Scientist: A tryptophan in the target's last helix is the bulkiest residue of this site. The target is a helix-turn-helix domain-containing protein from Planctomycetia, possibly just one domain of it, and the binder is a nanobody.

The target sequence is: MNAIPRPDAASTGLEPPLSIDDLAAALACSRRLVERMRAAGKMPPPDLRVGKMPRWKRSTLVRWIAEGGGS

The starting nanobody is: QVQLVESGGGLVQPGGSLRLSCAASGFTISTYVMAWFRQAPGKEREGVSWLVSRFDVATYVDSVKDRFTISRHNANNTVYLQMNMLKPEDTAIYYCAALYRPINYGREENYDYWGQGTQVTVSS

The predicted pose of the binder on its target:
Amino acid sequence: MNAIPRPDAASTGLEPPLSIDDLAAALACSRRLVERMRAAGKMPPPDLRVGKMPRWKRSTLVRWIAEGGGS
Amino acid sequence: QVQLVESGGGLVQPGGSLRLSCAASGFTISTYVMAWFRQAPGKEREGVSWLVSRFDVATYVDSVKDRFTISRHNANNTVYLQMNMLKPEDTAIYYCAALYRPINYGREENYDYWGQGTQVTVSS
Repeated sequence: MNAIPRPDAASTGLEPPLSIDDLAAALACSRRLVERMRAAGKMPPPDLRVGKMPRWKRSTLVRWIAEGGGS
Repeated sequence: QVQLVESGGGLVQPGGSLRLSCAASGFTISTYVMAWFRQAPGKEREGVSWLVSRFDVATYVDSVKDRFTISRHNANNTVYLQMNMLKPEDTAIYYCAALYRPINYGREENYDYWGQGTQVTVSS
């Protein structure tokens, strides 16, 4: 049953964390909208940074957007 | 035209298994959140499982974790819900639903497309 990750959004160490551009693509929205959500405090804090660039784990984002994320 | 058609429901004894299918036409399931919701008699419809394709993650409500598995077959544009260790409280009409933009994917009011539902009855 590995084609669908059954588990938990917590399989964090195996998937690369998402950049802002990756997040915009995953949400099917513009980067600008993601930046507005972030500035409005509607996003979780990044899980890590690569240099100055924020990154989020897929598990963090999936939990965030299930209900009440980004509105 | 978009269509979601559920099948695989039926009557099963507690502890039994069923596999639900949701055949989609008019769009490609791999770019949508595909979800199963259910509505038990006298209750509000509730989410059961989600395949959040753009994040490549499957999620479940706590009451079905480790018993239900959502999966898909892109070649036949079909989503499945494997239901094991069924309990009487799993009795409900099960609906397949699809959502393009994954924001608030847990909220049923955001879903773009719905099937007509398939009845699952777990009788004692």

What are we judging the mutations on?

Colleague: Every verdict on binding comes from a predicted interface, so structures and outcomes alike are computed rather than measured. Numbering is sequential along each chain, not by an antibody scheme. Each step is compared with the current lead, initially the starting nanobody, which has no reliably predicted position on the target.

Scientist: What does F55L+P102R do?

Colleague: Predicted affinity decreases. CDR2 trades an aromatic ring for a smaller aliphatic side chain, and CDR3 trades a rigid proline for a flexible, positive arginine. Neither version docks convincingly, so contacts cannot explain the difference.

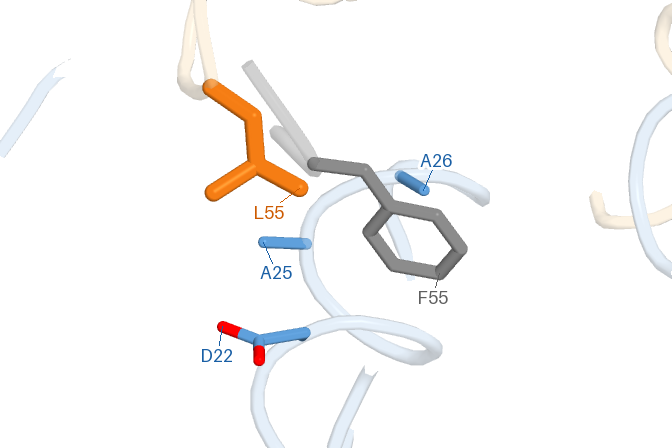
F55L near target D22, A25 and A26, with the old binder laid onto the new pose, the old side chain gray, the new one orange and target residues blue. In every panel, a dashed line is a polar contact in that particular model; only those that persist from model to model count as bonds in the text.

Scientist: How about R101D+G106D, both in CDR3?

Colleague: The calculation disfavors it. One mutation reverses a positive charge and the other puts an acid in place of a flexible glycine, making the loop considerably more negative. Its placement stays uncertain.

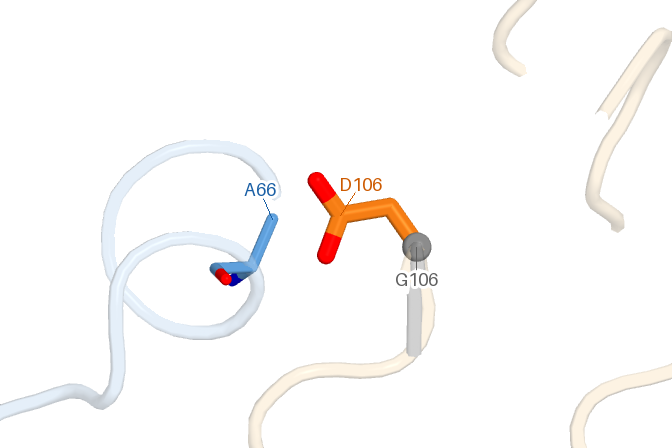
G106D beside target A66, with the old binder laid onto the new pose.

Scientist: What happens with D56N+Y100D+Y105M?

Colleague: That is a predicted loss. CDR2 gives up a negative charge, while two CDR3 tyrosines become an acid and a flexible methionine. With no trustworthy interface, I cannot single out any of the three.

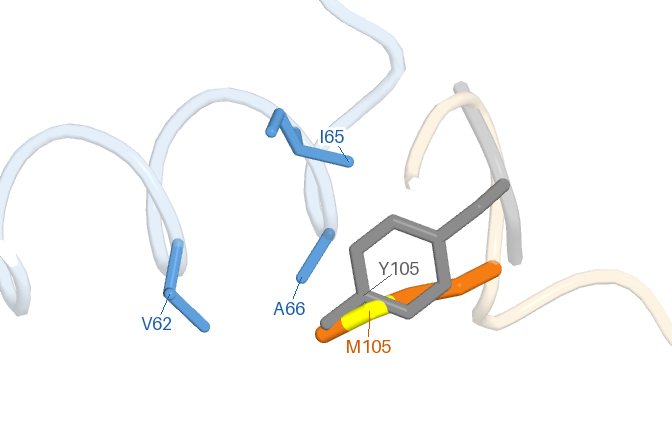
Y105M with target V62, I65 and A66.

Scientist: And Y100F+Y105I at those same tyrosines?

Colleague: It is expected to be a weaker binder. Both positions lose a hydroxyl, and 105 also loses its ring, but the more hydrophobic loop still finds no definite place on the target.

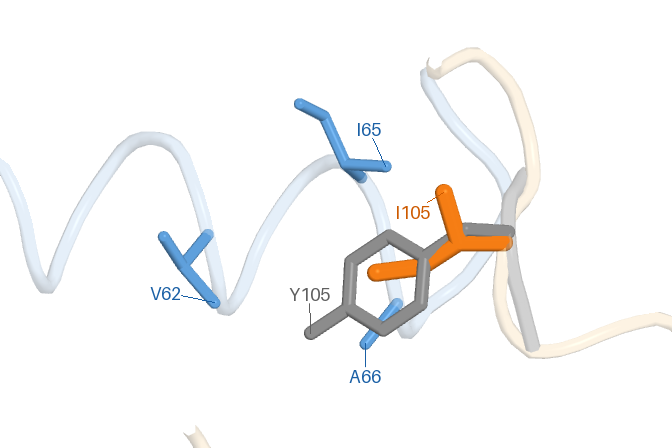
Y105I alongside target V62, I65 and A66.

Scientist: What does T59Y+P102F+G106A give?

Colleague: A decrease in predicted affinity. Each loop gains an aromatic ring, and alanine restricts the CDR3 backbone more than glycine does. The docking remains too doubtful to offer a reason.

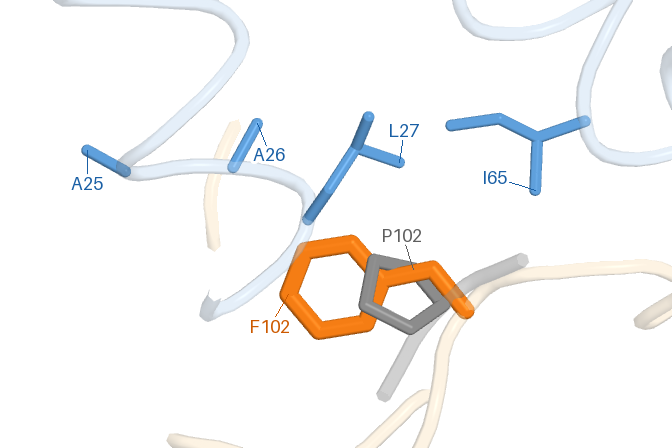
P102F with target A25, A26, L27 and I65.

Scientist: How does F55V+R101K+Y105G compare?

Colleague: It is disfavored by the calculation. Position 101 stays positive, but both loops lose a large ring that could supply packing surface. Whether that matters here is unresolved, as the binder has no settled orientation.

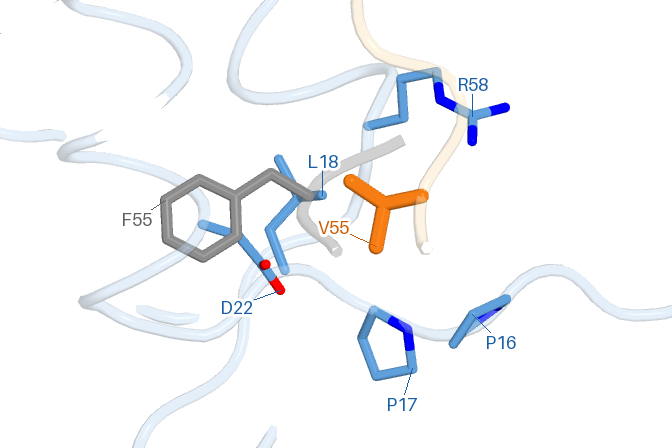
F55V near target P16, P17, L18, D22 and R58, with the old binder laid onto the new pose.

Scientist: What about P102L+N104K?

Colleague: Predicted affinity falls. Leucine frees the backbone NH that proline lacks, and lysine adds a positive charge two residues along CDR3. Together they produce no dependable interface.

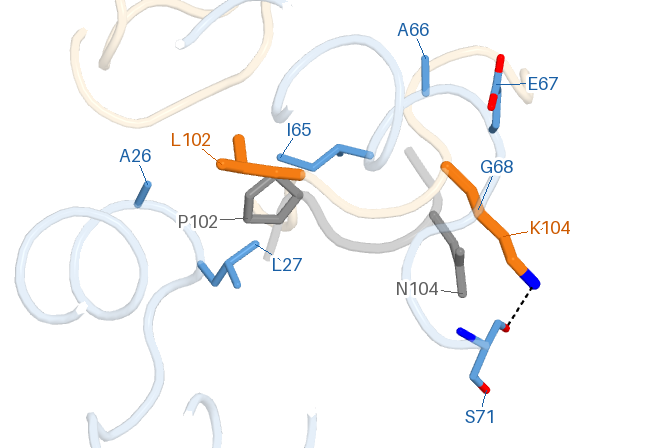
P102L and N104K with target A26, L27, I65, A66, E67, G68 and S71.

Scientist: And R54N+P102K+N104G?

Colleague: This variant is expected to bind more weakly. A positive charge leaves CDR2 and another appears in CDR3, where glycine also loosens the backbone. There are no reliable contacts to compare.

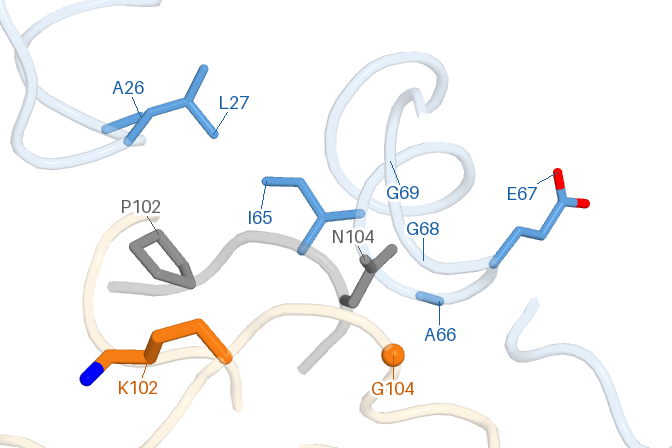
P102K and N104G with target A26, L27, I65, A66, E67, G68 and G69.

Scientist: What comes of R54N+Y105V?

Colleague: A predicted loss. A long cationic side chain in CDR2 becomes a short amide, and a CDR3 ring becomes a small branched group. How either meets the target remains unclear.

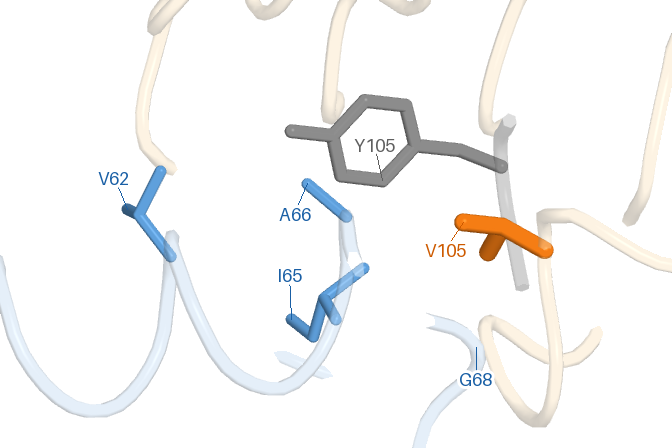
Y105V beside target V62, I65, A66 and G68.

Scientist: How does F55Y+A58K fare, with both mutations in CDR2?

Colleague: The calculation favors the current lead over it. The ring at 55 gains a hydroxyl and position 58 gains a charge, but this more polar loop brings no convincing fit.

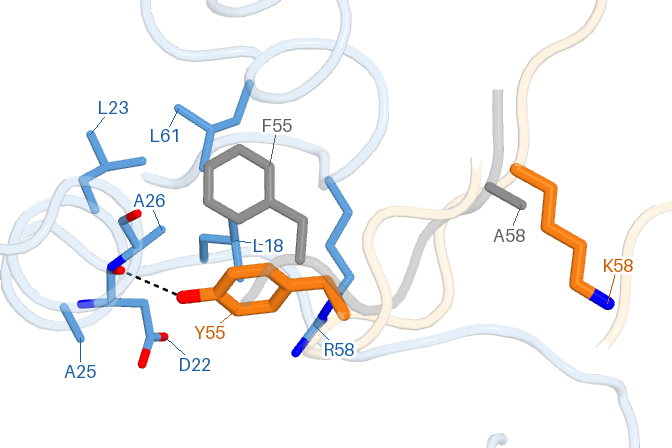
F55Y and A58K with target L18, D22, L23, A25, A26, R58 and L61.

Scientist: What is the result for D56S+I103V+Y105K?

Colleague: Predicted affinity decreases. The binder loses an acid in CDR2, and in CDR3 it loses a methyl group and exchanges a ring for a positive charge. The complex is again too uncertain to interpret, and the starting sequence remains the current lead.

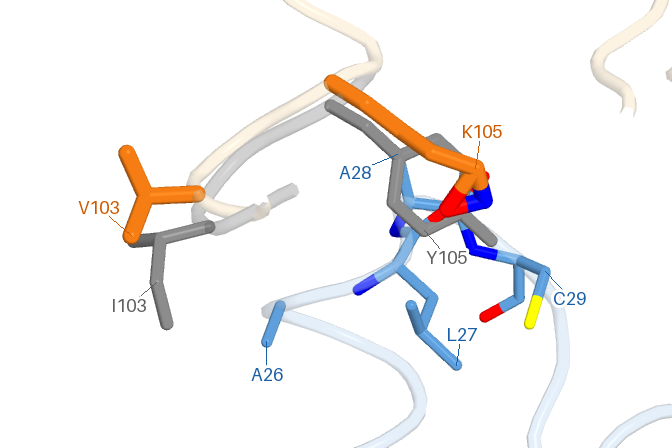
I103V and Y105K near target A26, L27, A28 and C29, with the old binder laid onto the new pose.

Scientist: What does P102I+G106R+E108L do to CDR3?

Colleague: It gives a large predicted gain, and all three mutations carry forward. The binder now takes up a well-defined position. Its I102 packs against the target's helical residues L27 and I65 and forms a backbone-to-backbone hydrogen bond with L27. Binder R106 hydrogen-bonds to the backbone of target A66 and E67 and rests against G68, while its own backbone bonds to target S71. Binder L108 makes no lasting contact.

Scientist: Why might that chemistry suit the site?

Colleague: Isoleucine offers a nonpolar surface to two nonpolar target residues and, unlike proline, has a backbone NH. That is evidently no guarantee, since leucine and phenylalanine at 102 appear in disfavored combinations. Target A66 and E67 end a helix, where exposed carbonyls can accept hydrogen bonds from arginine. These are inferences, and the three mutations share the credit.

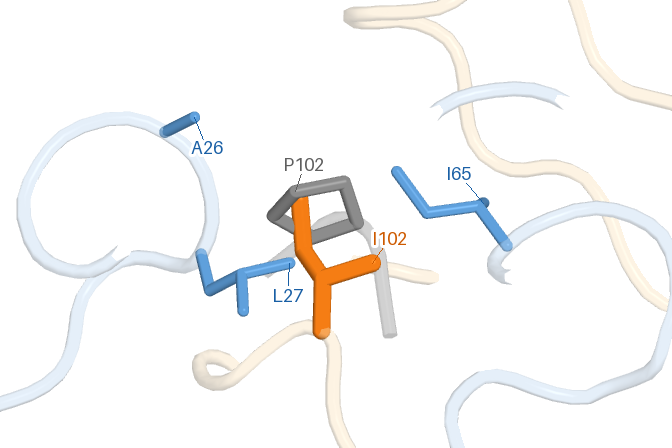
P102I with target A26, L27 and I65.

Scientist: What about A58I+N104M on that background?

Colleague: Predicted affinity increases, so this becomes the current lead. In CDR3, the old N104 packs on target G70 and S71 and hydrogen-bonds to the backbone of G69 and S71. M104 gives up the S71 bond but keeps the packing and the G69 bond. It also reaches target M37 and adds a backbone-to-backbone bond with G68. Elsewhere, binder V57 picks up target I65, and binder I103 meets the tryptophan, W64.

A long, pliable, nonpolar side chain plausibly suits the gap between target M37 and the glycine-rich tail. Position 58 in CDR2 has no persistent contact before or after, though an indirect contribution from I58 cannot be excluded.

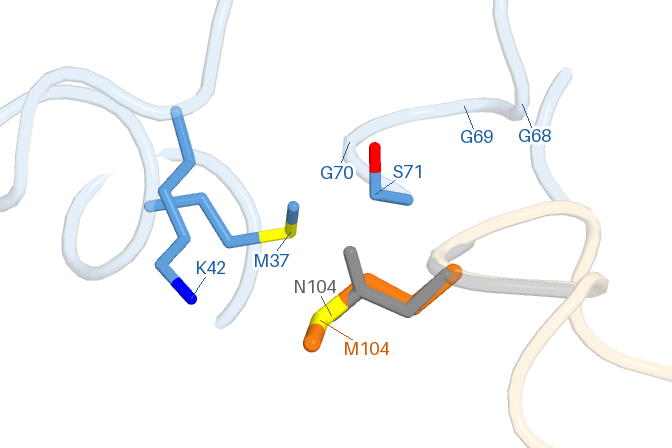
N104M with target M37, K42, G68, G69, G70 and S71.

Scientist: How does V57L+I102F+R106Q turn out?

Colleague: It is expected to be a much weaker binder. In CDR2, L57 keeps valine's contacts with target I65 and A66 and adds V62. In CDR3, F102 retains its bond and packing with target L27, but touches A28 instead of I65. Q106 still lies against target G68, without arginine's bonds to A66 and E67.

Binder Y105 gains a hydrogen bond to the G68 backbone, but V52 loses target I65, F55 loses L61 and R101 loses C29. The larger side chains may pry apart a snug fit, while the shorter, neutral glutamine may hold the helix end poorly. This step cannot separate those effects.

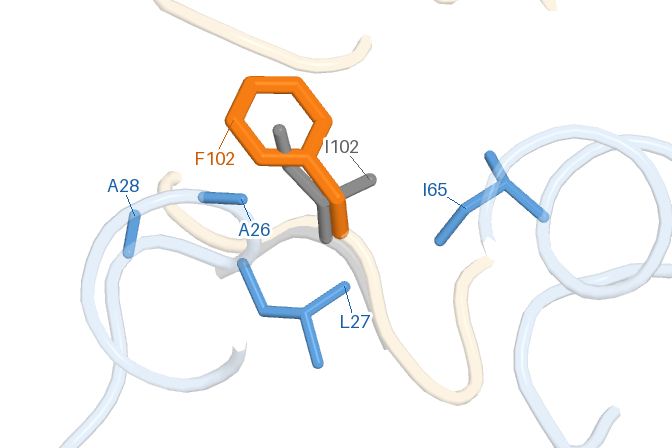
I102F with target A26, L27, A28 and I65.

Scientist: And F55R+V57L+I103V?

Colleague: Predicted affinity drops sharply, and the binder no longer docks reliably. In the current lead, F55 covers target A26, L61 and I65, and V57 sits on I65 and A66. Binder I103 nestles among target L27, C29, L33, M37 and W64. These surfaces are largely nonpolar, so a charge at 55 would probably be costly to bury, and valine at 103 could leave a cavity. Leucine at 57 might also crowd the helix, although none of the three is tested alone.

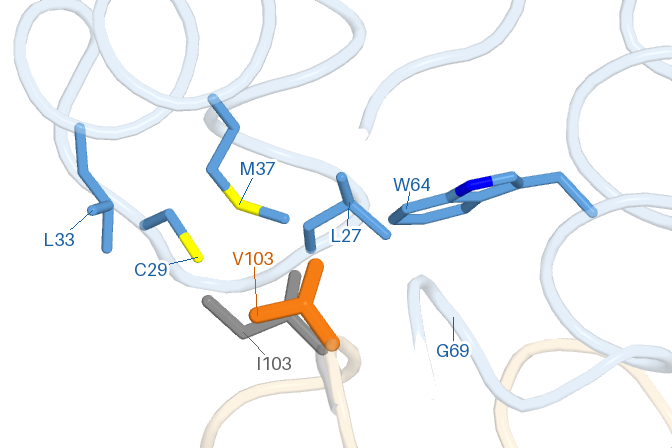
I103V with target L27, C29, L33, M37, W64 and G69, the variant laid onto the earlier design's pose.

Scientist: What happens with Y100M+R106I?

Colleague: The calculation strongly disfavors it. Binder Y100 packs against A28 in a target loop, whereas M100 only grazes it. I106 stays against target G68, but its hydrocarbon side chain cannot replace arginine's hydrogen bonds to A66 and E67. The binder shifts, parting its R101 from target L33, I103 from W64 and M104 from M37. My reading is that weakening these two outer holds unseats the CDR3 residues between them.

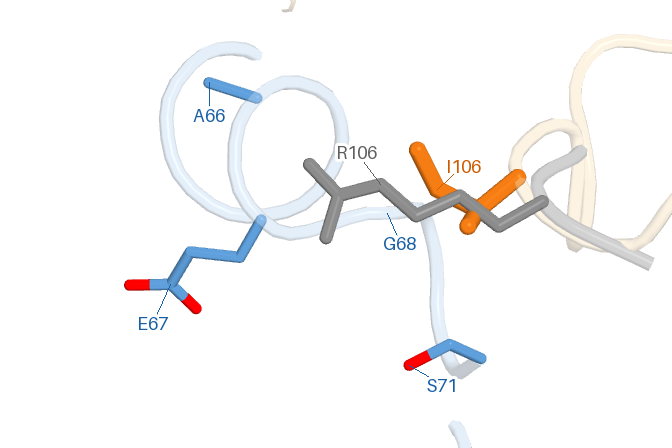
R106I with target A66, E67, G68 and S71.

Scientist: What does R106K+R107W give?

Colleague: A large predicted loss, with no dependable placement left. In the current lead, R107 packs on target S71 but lies near the like charge of target K42. Tryptophan removes that charge, though it adds a bulky, rigid ring. Lysine at 106 stays positive but lacks the branched guanidinium group that can bond to two backbone carbonyls. Either mutation could be responsible, although every variant that replaces R106 is heavily disfavored.

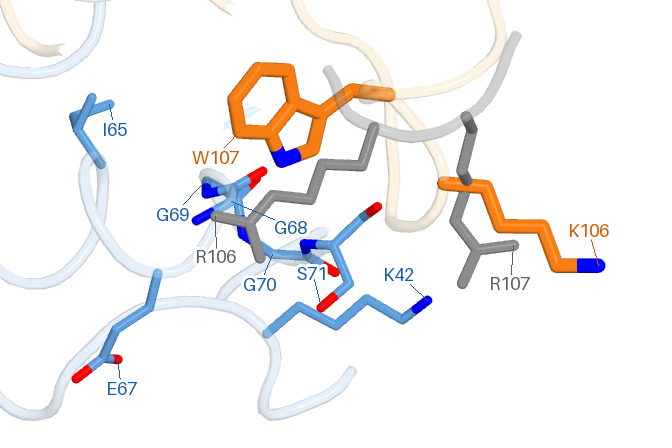
R106K and R107W with target K42, I65, E67, G68, G69, G70 and S71, the variant laid onto the earlier design's pose.

Scientist: Which design comes out best overall?

Colleague: The one carrying A58I+P102I+N104M+G106R+E108L. It has a confidently modelled interface and is expected to be a far stronger binder than the start.

Its sequence is: QVQLVESGGGLVQPGGSLRLSCAASGFTISTYVMAWFRQAPGKEREGVSWLVSRFDVITYVDSVKDRFTISRHNANNTVYLQMNMLKPEDTAIYYCAALYRIIMYRRLENYDYWGQGTQVTVSS

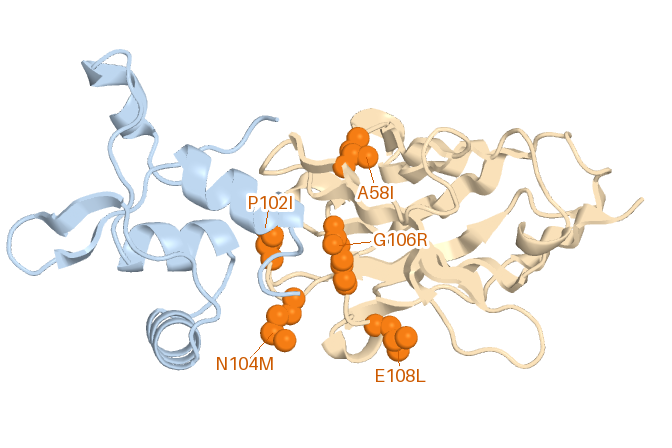
The whole final complex, with the target pale blue, the binder pale orange and side chains that differ from the start as orange spheres.

Scientist: So what does this target want from a binder?

Colleague: The predictions favor close nonpolar packing bordered by hydrogen bonds to the target's backbone. In CDR3, that means isoleucine at 102 against target L27 and I65, isoleucine at 103 in the cluster around W64, and methionine at 104 reaching M37. Arginine at 106 holds the helix end at A66 and E67, while the backbones of M104 and Y105 pair with the target's glycine-rich tail. Binder Y100 and R101 cover the edge at target A28, C29 and L33.

In CDR2, the favored arrangement has compact V52 and V57 and aromatic F55 gathered around target I65, with R54 bonding to the backbone of target A25 and A26.

The predictions argue against combinations that put charge at 55, add bulk at 57 or 102, trim 103, drop the ring at 100 or replace the arginine at 106. Those mutations all come in groups, so the evidence is firmer for the overall pattern than for any single position.